Engineer: The target is a type II toxin-antitoxin system RelE/ParE family toxin from Actinomycetes.

Target sequence: MTAEPRWIPEAVKDLQNGYDWYNKRKPGLGRQLAVDLYKTVDQALQNPLMPRKYKHPKLPAEPWIRKIQLRRFDEYGLFYTVFNGTFWIVAVAHAKRKPGYWIDRLDHLG

Starting nanobody, numbered sequentially along the chain: QVQLVESGGGLVQAGGSLRLSCAASGFTSRIARIAWYRQAPGKEREWVAAIFVFVGVTRYADSVKGRFTISRDNAKNTVYLQMNSLKPEDTAVYYCNVYWADDYDRAYDYWGQGTQVTVSA

Analyst: All structures and binding outcomes here are computed predictions, not measurements.

Engineer: What does F52L+T58S do in the binder's CDR2?

Analyst: The pair is predicted to bind better and becomes the template, the design that further mutations build on. Binder Phe52 rests against target Leu15 and Tyr38, while the smaller leucine keeps only Tyr38. Position 58 has no lasting contact either way, and binder Arg33 stops packing against target Glu4. These losses don't explain the gain, and neither mutation can be credited alone.

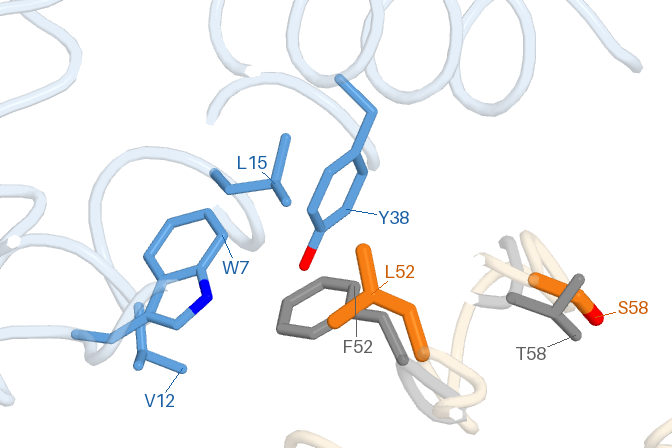
F52L+T58S is shown with target Trp7, Val12, Leu15 and Tyr38, with old side chains gray, new ones orange and target residues blue. Only one of the repeated predictions is pictured each time, with dashes for its possible hydrogen bonds; only those that persist from model to model count as bonds in the text.

Engineer: How about Y104G in CDR3?

Analyst: Predicted binding is essentially unchanged, so the template stays. Tyrosine and glycine both just graze target Lys13, which suggests the ring contributes little. Other contacts shuffle: binder Ala107 settles against target Pro9, for example, while binder Tyr37 loses its hydrogen bond to target Glu4.

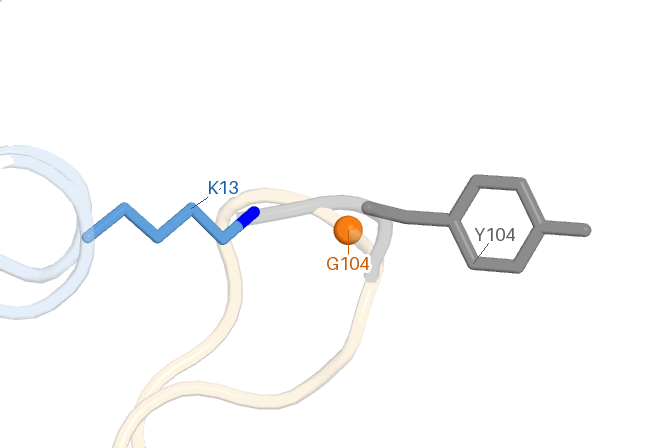
Y104G is shown beside target Lys13.

Engineer: What happens with the charge reversal R59E in CDR2?

Analyst: It ranks far lower. Binder Arg59 lies against target Tyr38 and forms a salt bridge with target Asp42, whereas the variant has no reliable placement. A glutamate facing that aspartate would probably turn attraction into repulsion.

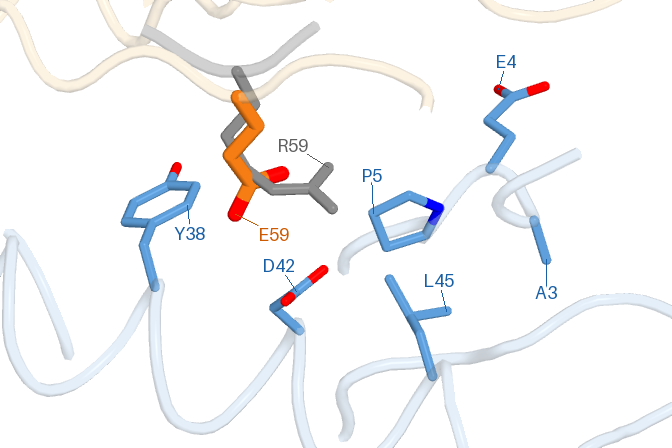
R59E appears with target residues including Glu4, Tyr38 and Asp42.

Engineer: And R30E+Y99E, in CDR1 and CDR3?

Analyst: Predicted binding is sharply reduced, and the complex can't be modelled with confidence. In the template, binder Arg30 pairs with target Asp20, and binder Tyr99 packs against target Trp7 and hydrogen-bonds to its backbone. One glutamate could repel Asp20 and the other could bury a charge beside Trp7, but this round can't separate the two.

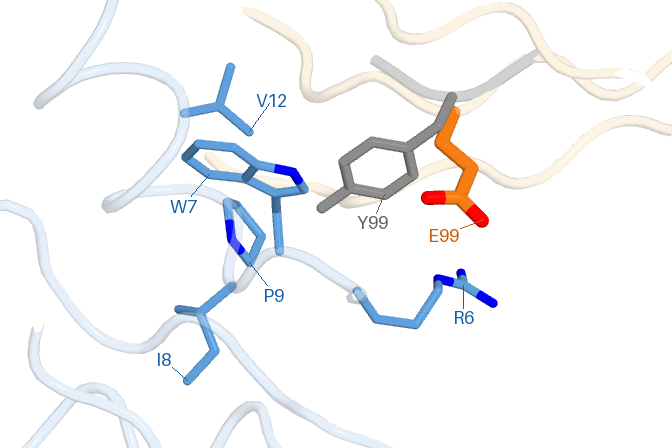
Y99E is shown near target Trp7, Pro9 and Val12, with the variant laid onto the earlier design's pose.

Engineer: What does L52E do, back in CDR2?

Analyst: It is expected to hurt badly. Binder Leu52 sits against the ring of target Tyr38, and no dependable pose emerges with glutamate. Since phenylalanine and leucine both fit here, the likely problem is the cost of stripping water from a charged group in a hydrophobic spot.

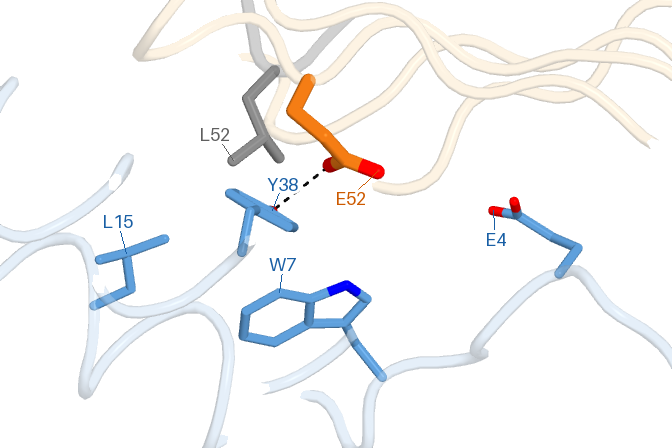
L52E is drawn with target Glu4, Trp7, Leu15 and Tyr38.

Engineer: How does R30K fare in CDR1?

Analyst: It ranks about level with the template and isn't kept. The arginine's salt bridge to target Asp20 gives way to lysine packing against target Gln16. That particular bridge therefore seems dispensable, at least while the position stays positive.

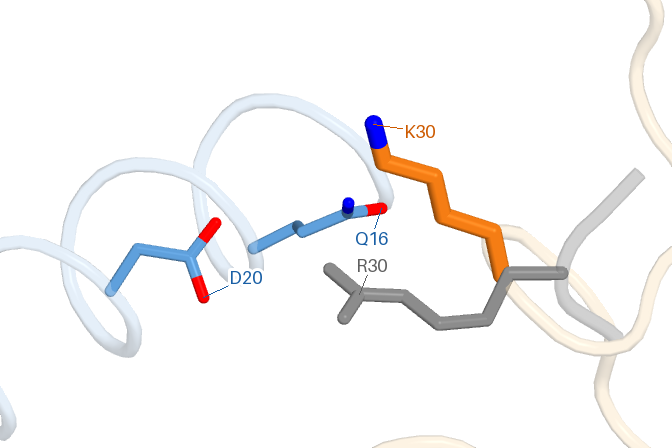
R30K is shown with target Gln16 and Asp20.

Engineer: What about D109G in CDR3?

Analyst: That variant is predicted to bind much worse. Binder Asp109 makes a salt bridge with target Arg6, and with glycine the binder's placement becomes uncertain. Losing the charge pair is a plausible cause, though glycine may also loosen the loop.

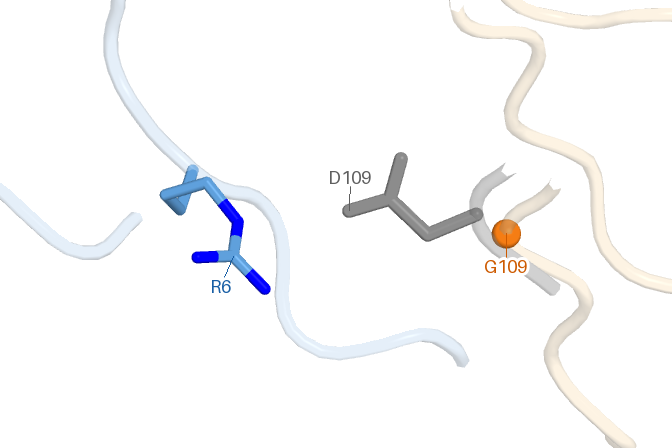
D109G appears beside target Arg6.

Engineer: What comes of R30N+F54A, in CDR1 and CDR2?

Analyst: The modelled interface deteriorates severely, leaving no trustworthy pose. Binder Phe54 covers target Leu15, Gln16 and Tyr19, with a backbone hydrogen bond to Tyr19. Alanine could fill little of that space, and asparagine at binder position 30 lacks the charge that pairs with target Asp20. Either loss, or both, may be responsible.

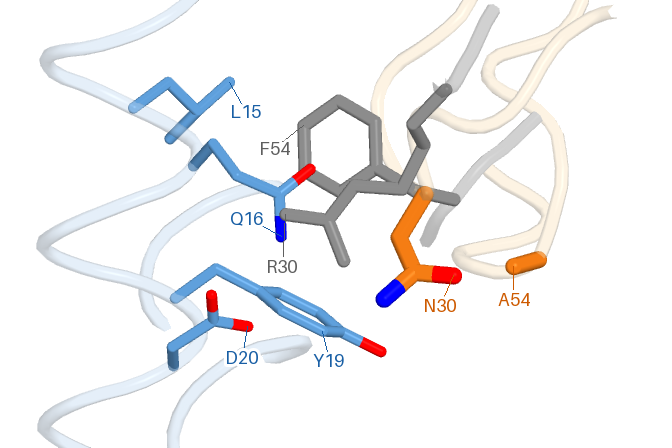
R30N+F54A is drawn with target Leu15, Gln16, Tyr19 and Asp20.

Engineer: And D103Q in CDR3?

Analyst: It makes no real difference to predicted binding, so the template stands. Binder Asp103 has a backbone hydrogen bond to target Lys13, which glutamine only brushes, and neighboring binder Asp102 loses its own bond to that lysine. Meanwhile target Glu4 trades a hydrogen bond with binder Tyr37 for one with binder Trp47 and a salt bridge with binder Arg59. The gains and losses may cancel.

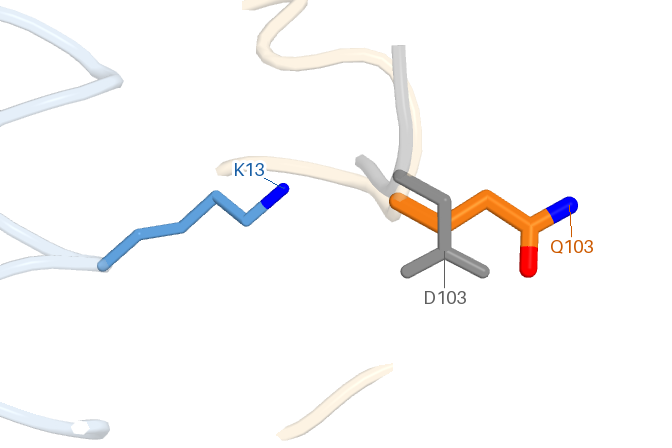
D103Q is shown next to target Lys13.

Engineer: What does G56K do in CDR2?

Analyst: It ranks lower. Binder Gly56 makes only glancing contact with target Arg31, and the lysine variant can't be placed reliably. The contacts don't settle why, but the loop may need glycine's small size or backbone freedom.

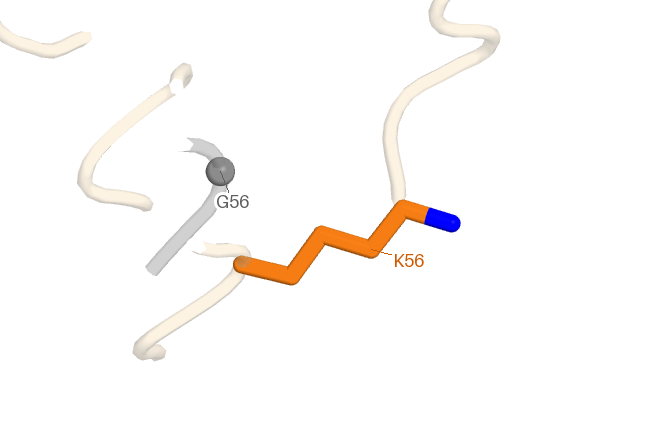
G56K is shown with no target residue close enough to be drawn.

Engineer: How about Y99I in CDR3?

Analyst: The modelled interface improves, and this becomes the template. The tyrosine's packing and hydrogen bond with target Trp7 are replaced by isoleucine contacts with target Pro9 and Val12. Binder Arg33 now lies against target Trp7 and Val12, binder Val55 meets target Arg31, and binder Asp105 no longer sits by the like-charged target Glu10. A compact hydrophobic side chain seems to suit this nonpolar patch, and relief of that repulsion may contribute.

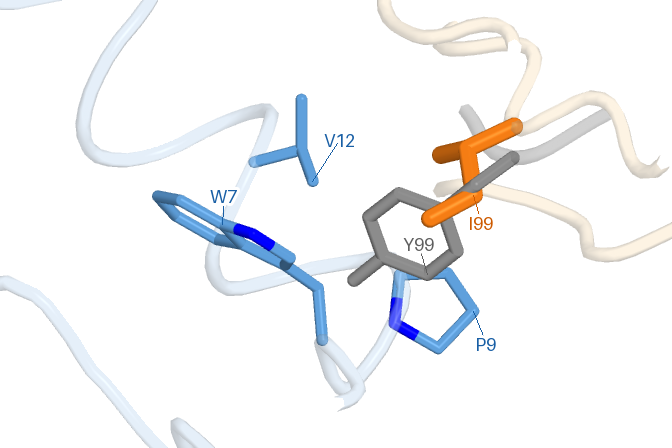
Y99I is shown with target Trp7, Pro9 and Val12, with the old binder laid onto the new pose.

Engineer: What happens with V57Y+D109N, in CDR2 and CDR3?

Analyst: Predicted binding drops steeply, with no convincing pose. Binder Val57 lightly touches target Arg31 and Tyr38, where a tyrosine might be too bulky. Asparagine removes the charge that binder Asp109 offers target Arg6. That echoes D109G, although the blame can't be assigned to one mutation here.

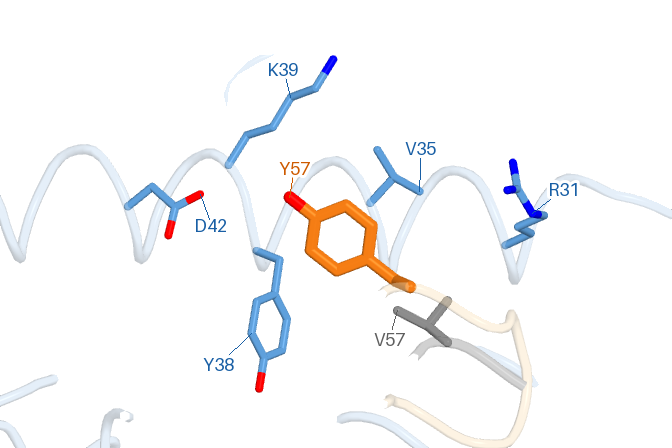
V57Y appears with target residues including Arg31, Val35 and Tyr38.

Engineer: And F54I+D105R, in the same two loops?

Analyst: This pair ranks far below the template, and its binding geometry is unresolved. Isoleucine may not reach across target Leu15, Gln16 and Tyr19 as binder Phe54 does. Binder Asp105 hydrogen-bonds to target Asn17 in this template, and arginine changes both its length and its charge. Their separate effects are unknown.

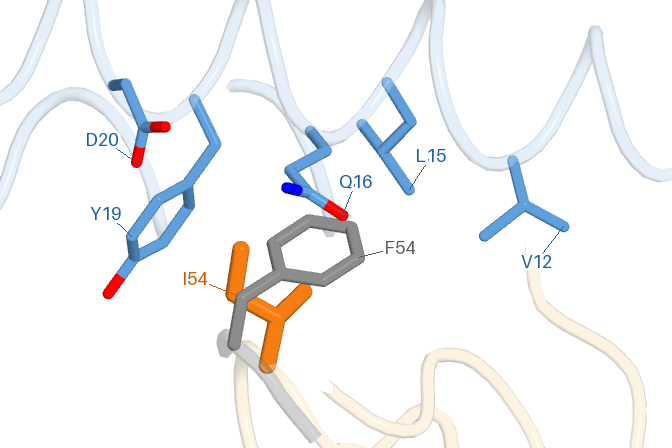
F54I is drawn with target residues including Leu15, Gln16 and Tyr19.

Engineer: What does F54R do by itself?

Analyst: It is predicted to bind better and is carried into the template. Arginine gives up the ring's contacts with target Leu15 and Gln16 and the backbone bond to Tyr19, but still lies along Tyr19 and adds a salt bridge to target Asp20. Its long stem and charged tip appear to suit an aromatic residue beside an acid.

Binder Arg30 loses its own bridge to Asp20, and some packing with target Val12 and Ala34 goes. Binder Ile31, however, gains contact with target Val12 and Gln16, including a backbone hydrogen bond to Gln16.

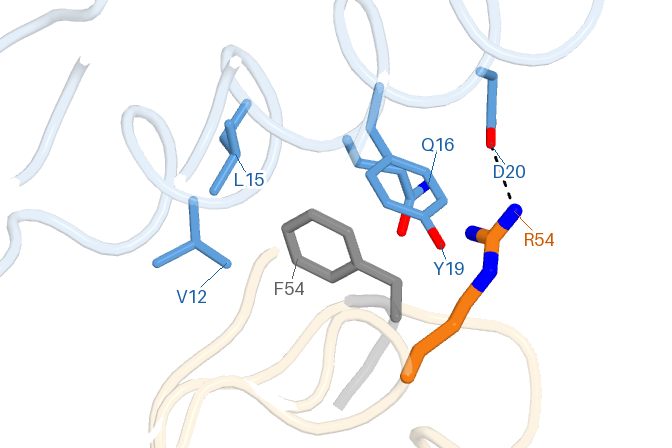
F54R is drawn with target residues including Gln16, Tyr19 and Asp20.

Engineer: How does G56D fare in CDR2?

Analyst: It is expected to hurt. Aspartate, like glycine, only skims target Arg31 and forms no salt bridge with it. With both a positive and a negative replacement ranking lower, the loss of glycine itself is a likelier cause than the sign of the charge.

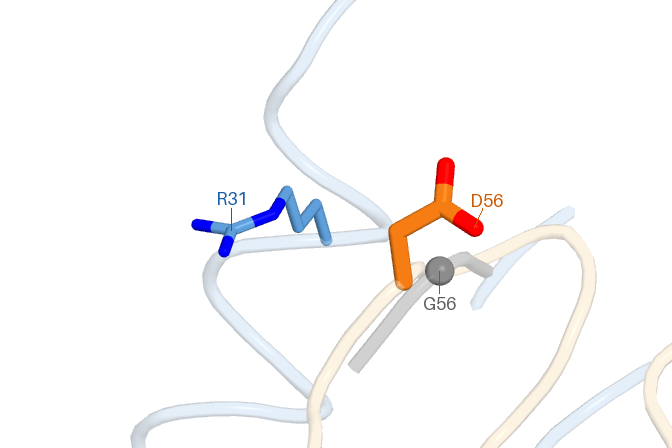
G56D is shown beside target Arg31.

Engineer: What about V55F+Y104G, in CDR2 and CDR3?

Analyst: The modelled interface deteriorates greatly. Binder Val55 packs against target Tyr19 and Arg31, while phenylalanine reaches target Leu15, Tyr19 and Ala34 and makes a backbone hydrogen bond to Arg31. Binder Gly104 gains a backbone bond to target Lys13, where tyrosine had no stable contact, and binder Arg54 gains one to target Tyr19.

Yet binder Ile31 loses its hold on target Val12 and Gln16, so the larger ring may be displacing CDR1. Y104G is neutral on an earlier template, which points toward V55F without proving it.

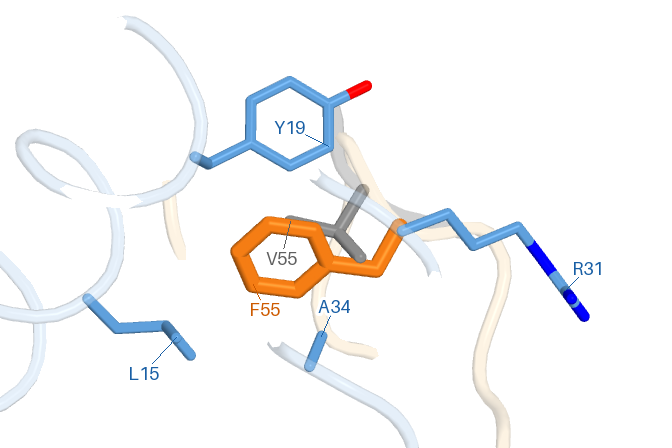
V55F appears with target Leu15, Tyr19, Arg31 and Ala34.

Engineer: And V55F+G56D, side by side in CDR2?

Analyst: It is predicted to bind far worse. The template's Val55 rests on target Tyr19 and Arg31, with Gly56 at the fringe of the latter, but the variant has no credible pose to compare. The drop is larger than for G56D alone, suggesting that bulk at binder position 55 adds its own penalty.

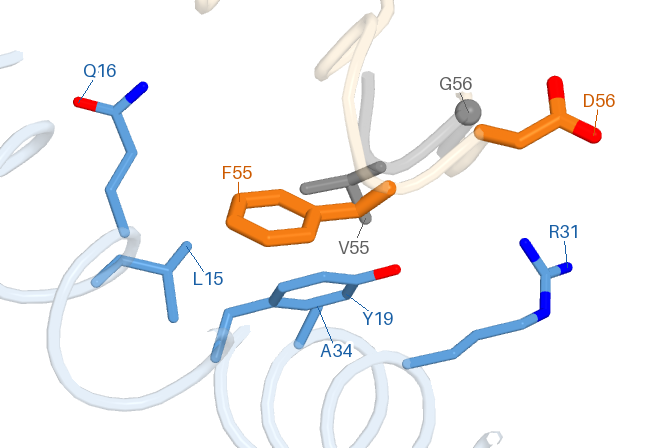
V55F+G56D is shown with target residues including Tyr19, Arg31 and Ala34.

Engineer: Which design is best overall?

Analyst: The one carrying F52L+F54R+T58S+Y99I. It ranks far higher than the starting nanobody, and its interface is predicted with moderate confidence.

Final sequence: QVQLVESGGGLVQAGGSLRLSCAASGFTSRIARIAWYRQAPGKEREWVAAILVRVGVSRYADSVKGRFTISRDNAKNTVYLQMNSLKPEDTAVYYCNVIWADDYDRAYDYWGQGTQVTVSA

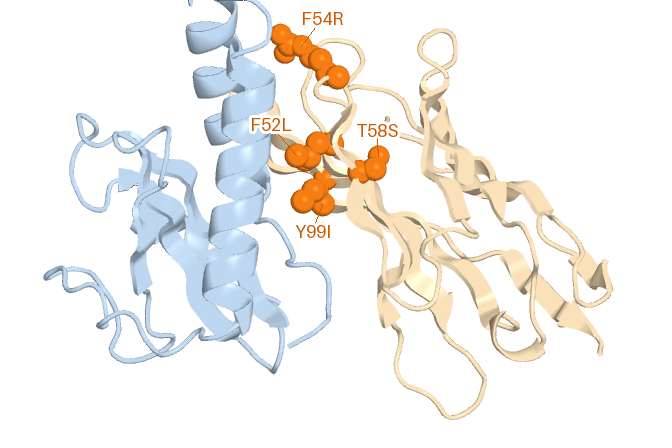
The whole final complex is shown with the target pale blue, the binder pale orange and the side chains that differ from the start as orange spheres.

Engineer: What does this target want from a binder?

Analyst: The predictions favor modestly sized hydrophobic side chains supported by matched charges. Binder Leu52 and Ile99 cover the patch formed by target Trp7, Val12 and Tyr38. Binder Ile31 meets target Val12, Gln16 and Tyr19, while binder Val55 and Val57 lie along target Tyr19, Arg31 and Tyr38.

For charges, they favor arginine at binder position 54, reaching past target Tyr19 to Asp20, and arginine at 59, resting on target Tyr38 and pairing with Glu4 and Asp42. Binder position 109 is best left as aspartate, facing target Arg6, and position 56 as glycine. Binder positions 30, 103 and 104 tolerate lysine, glutamine and glycine respectively on an earlier template, without a predicted gain.

The predictions disfavor glutamate at binder position 52 or 59, loss of the acid at 109, and either charge at 56. On the less certain evidence of paired mutations, they also argue against large rings at 55 or 57, shorter side chains at 54, and glutamate at 30 or 99.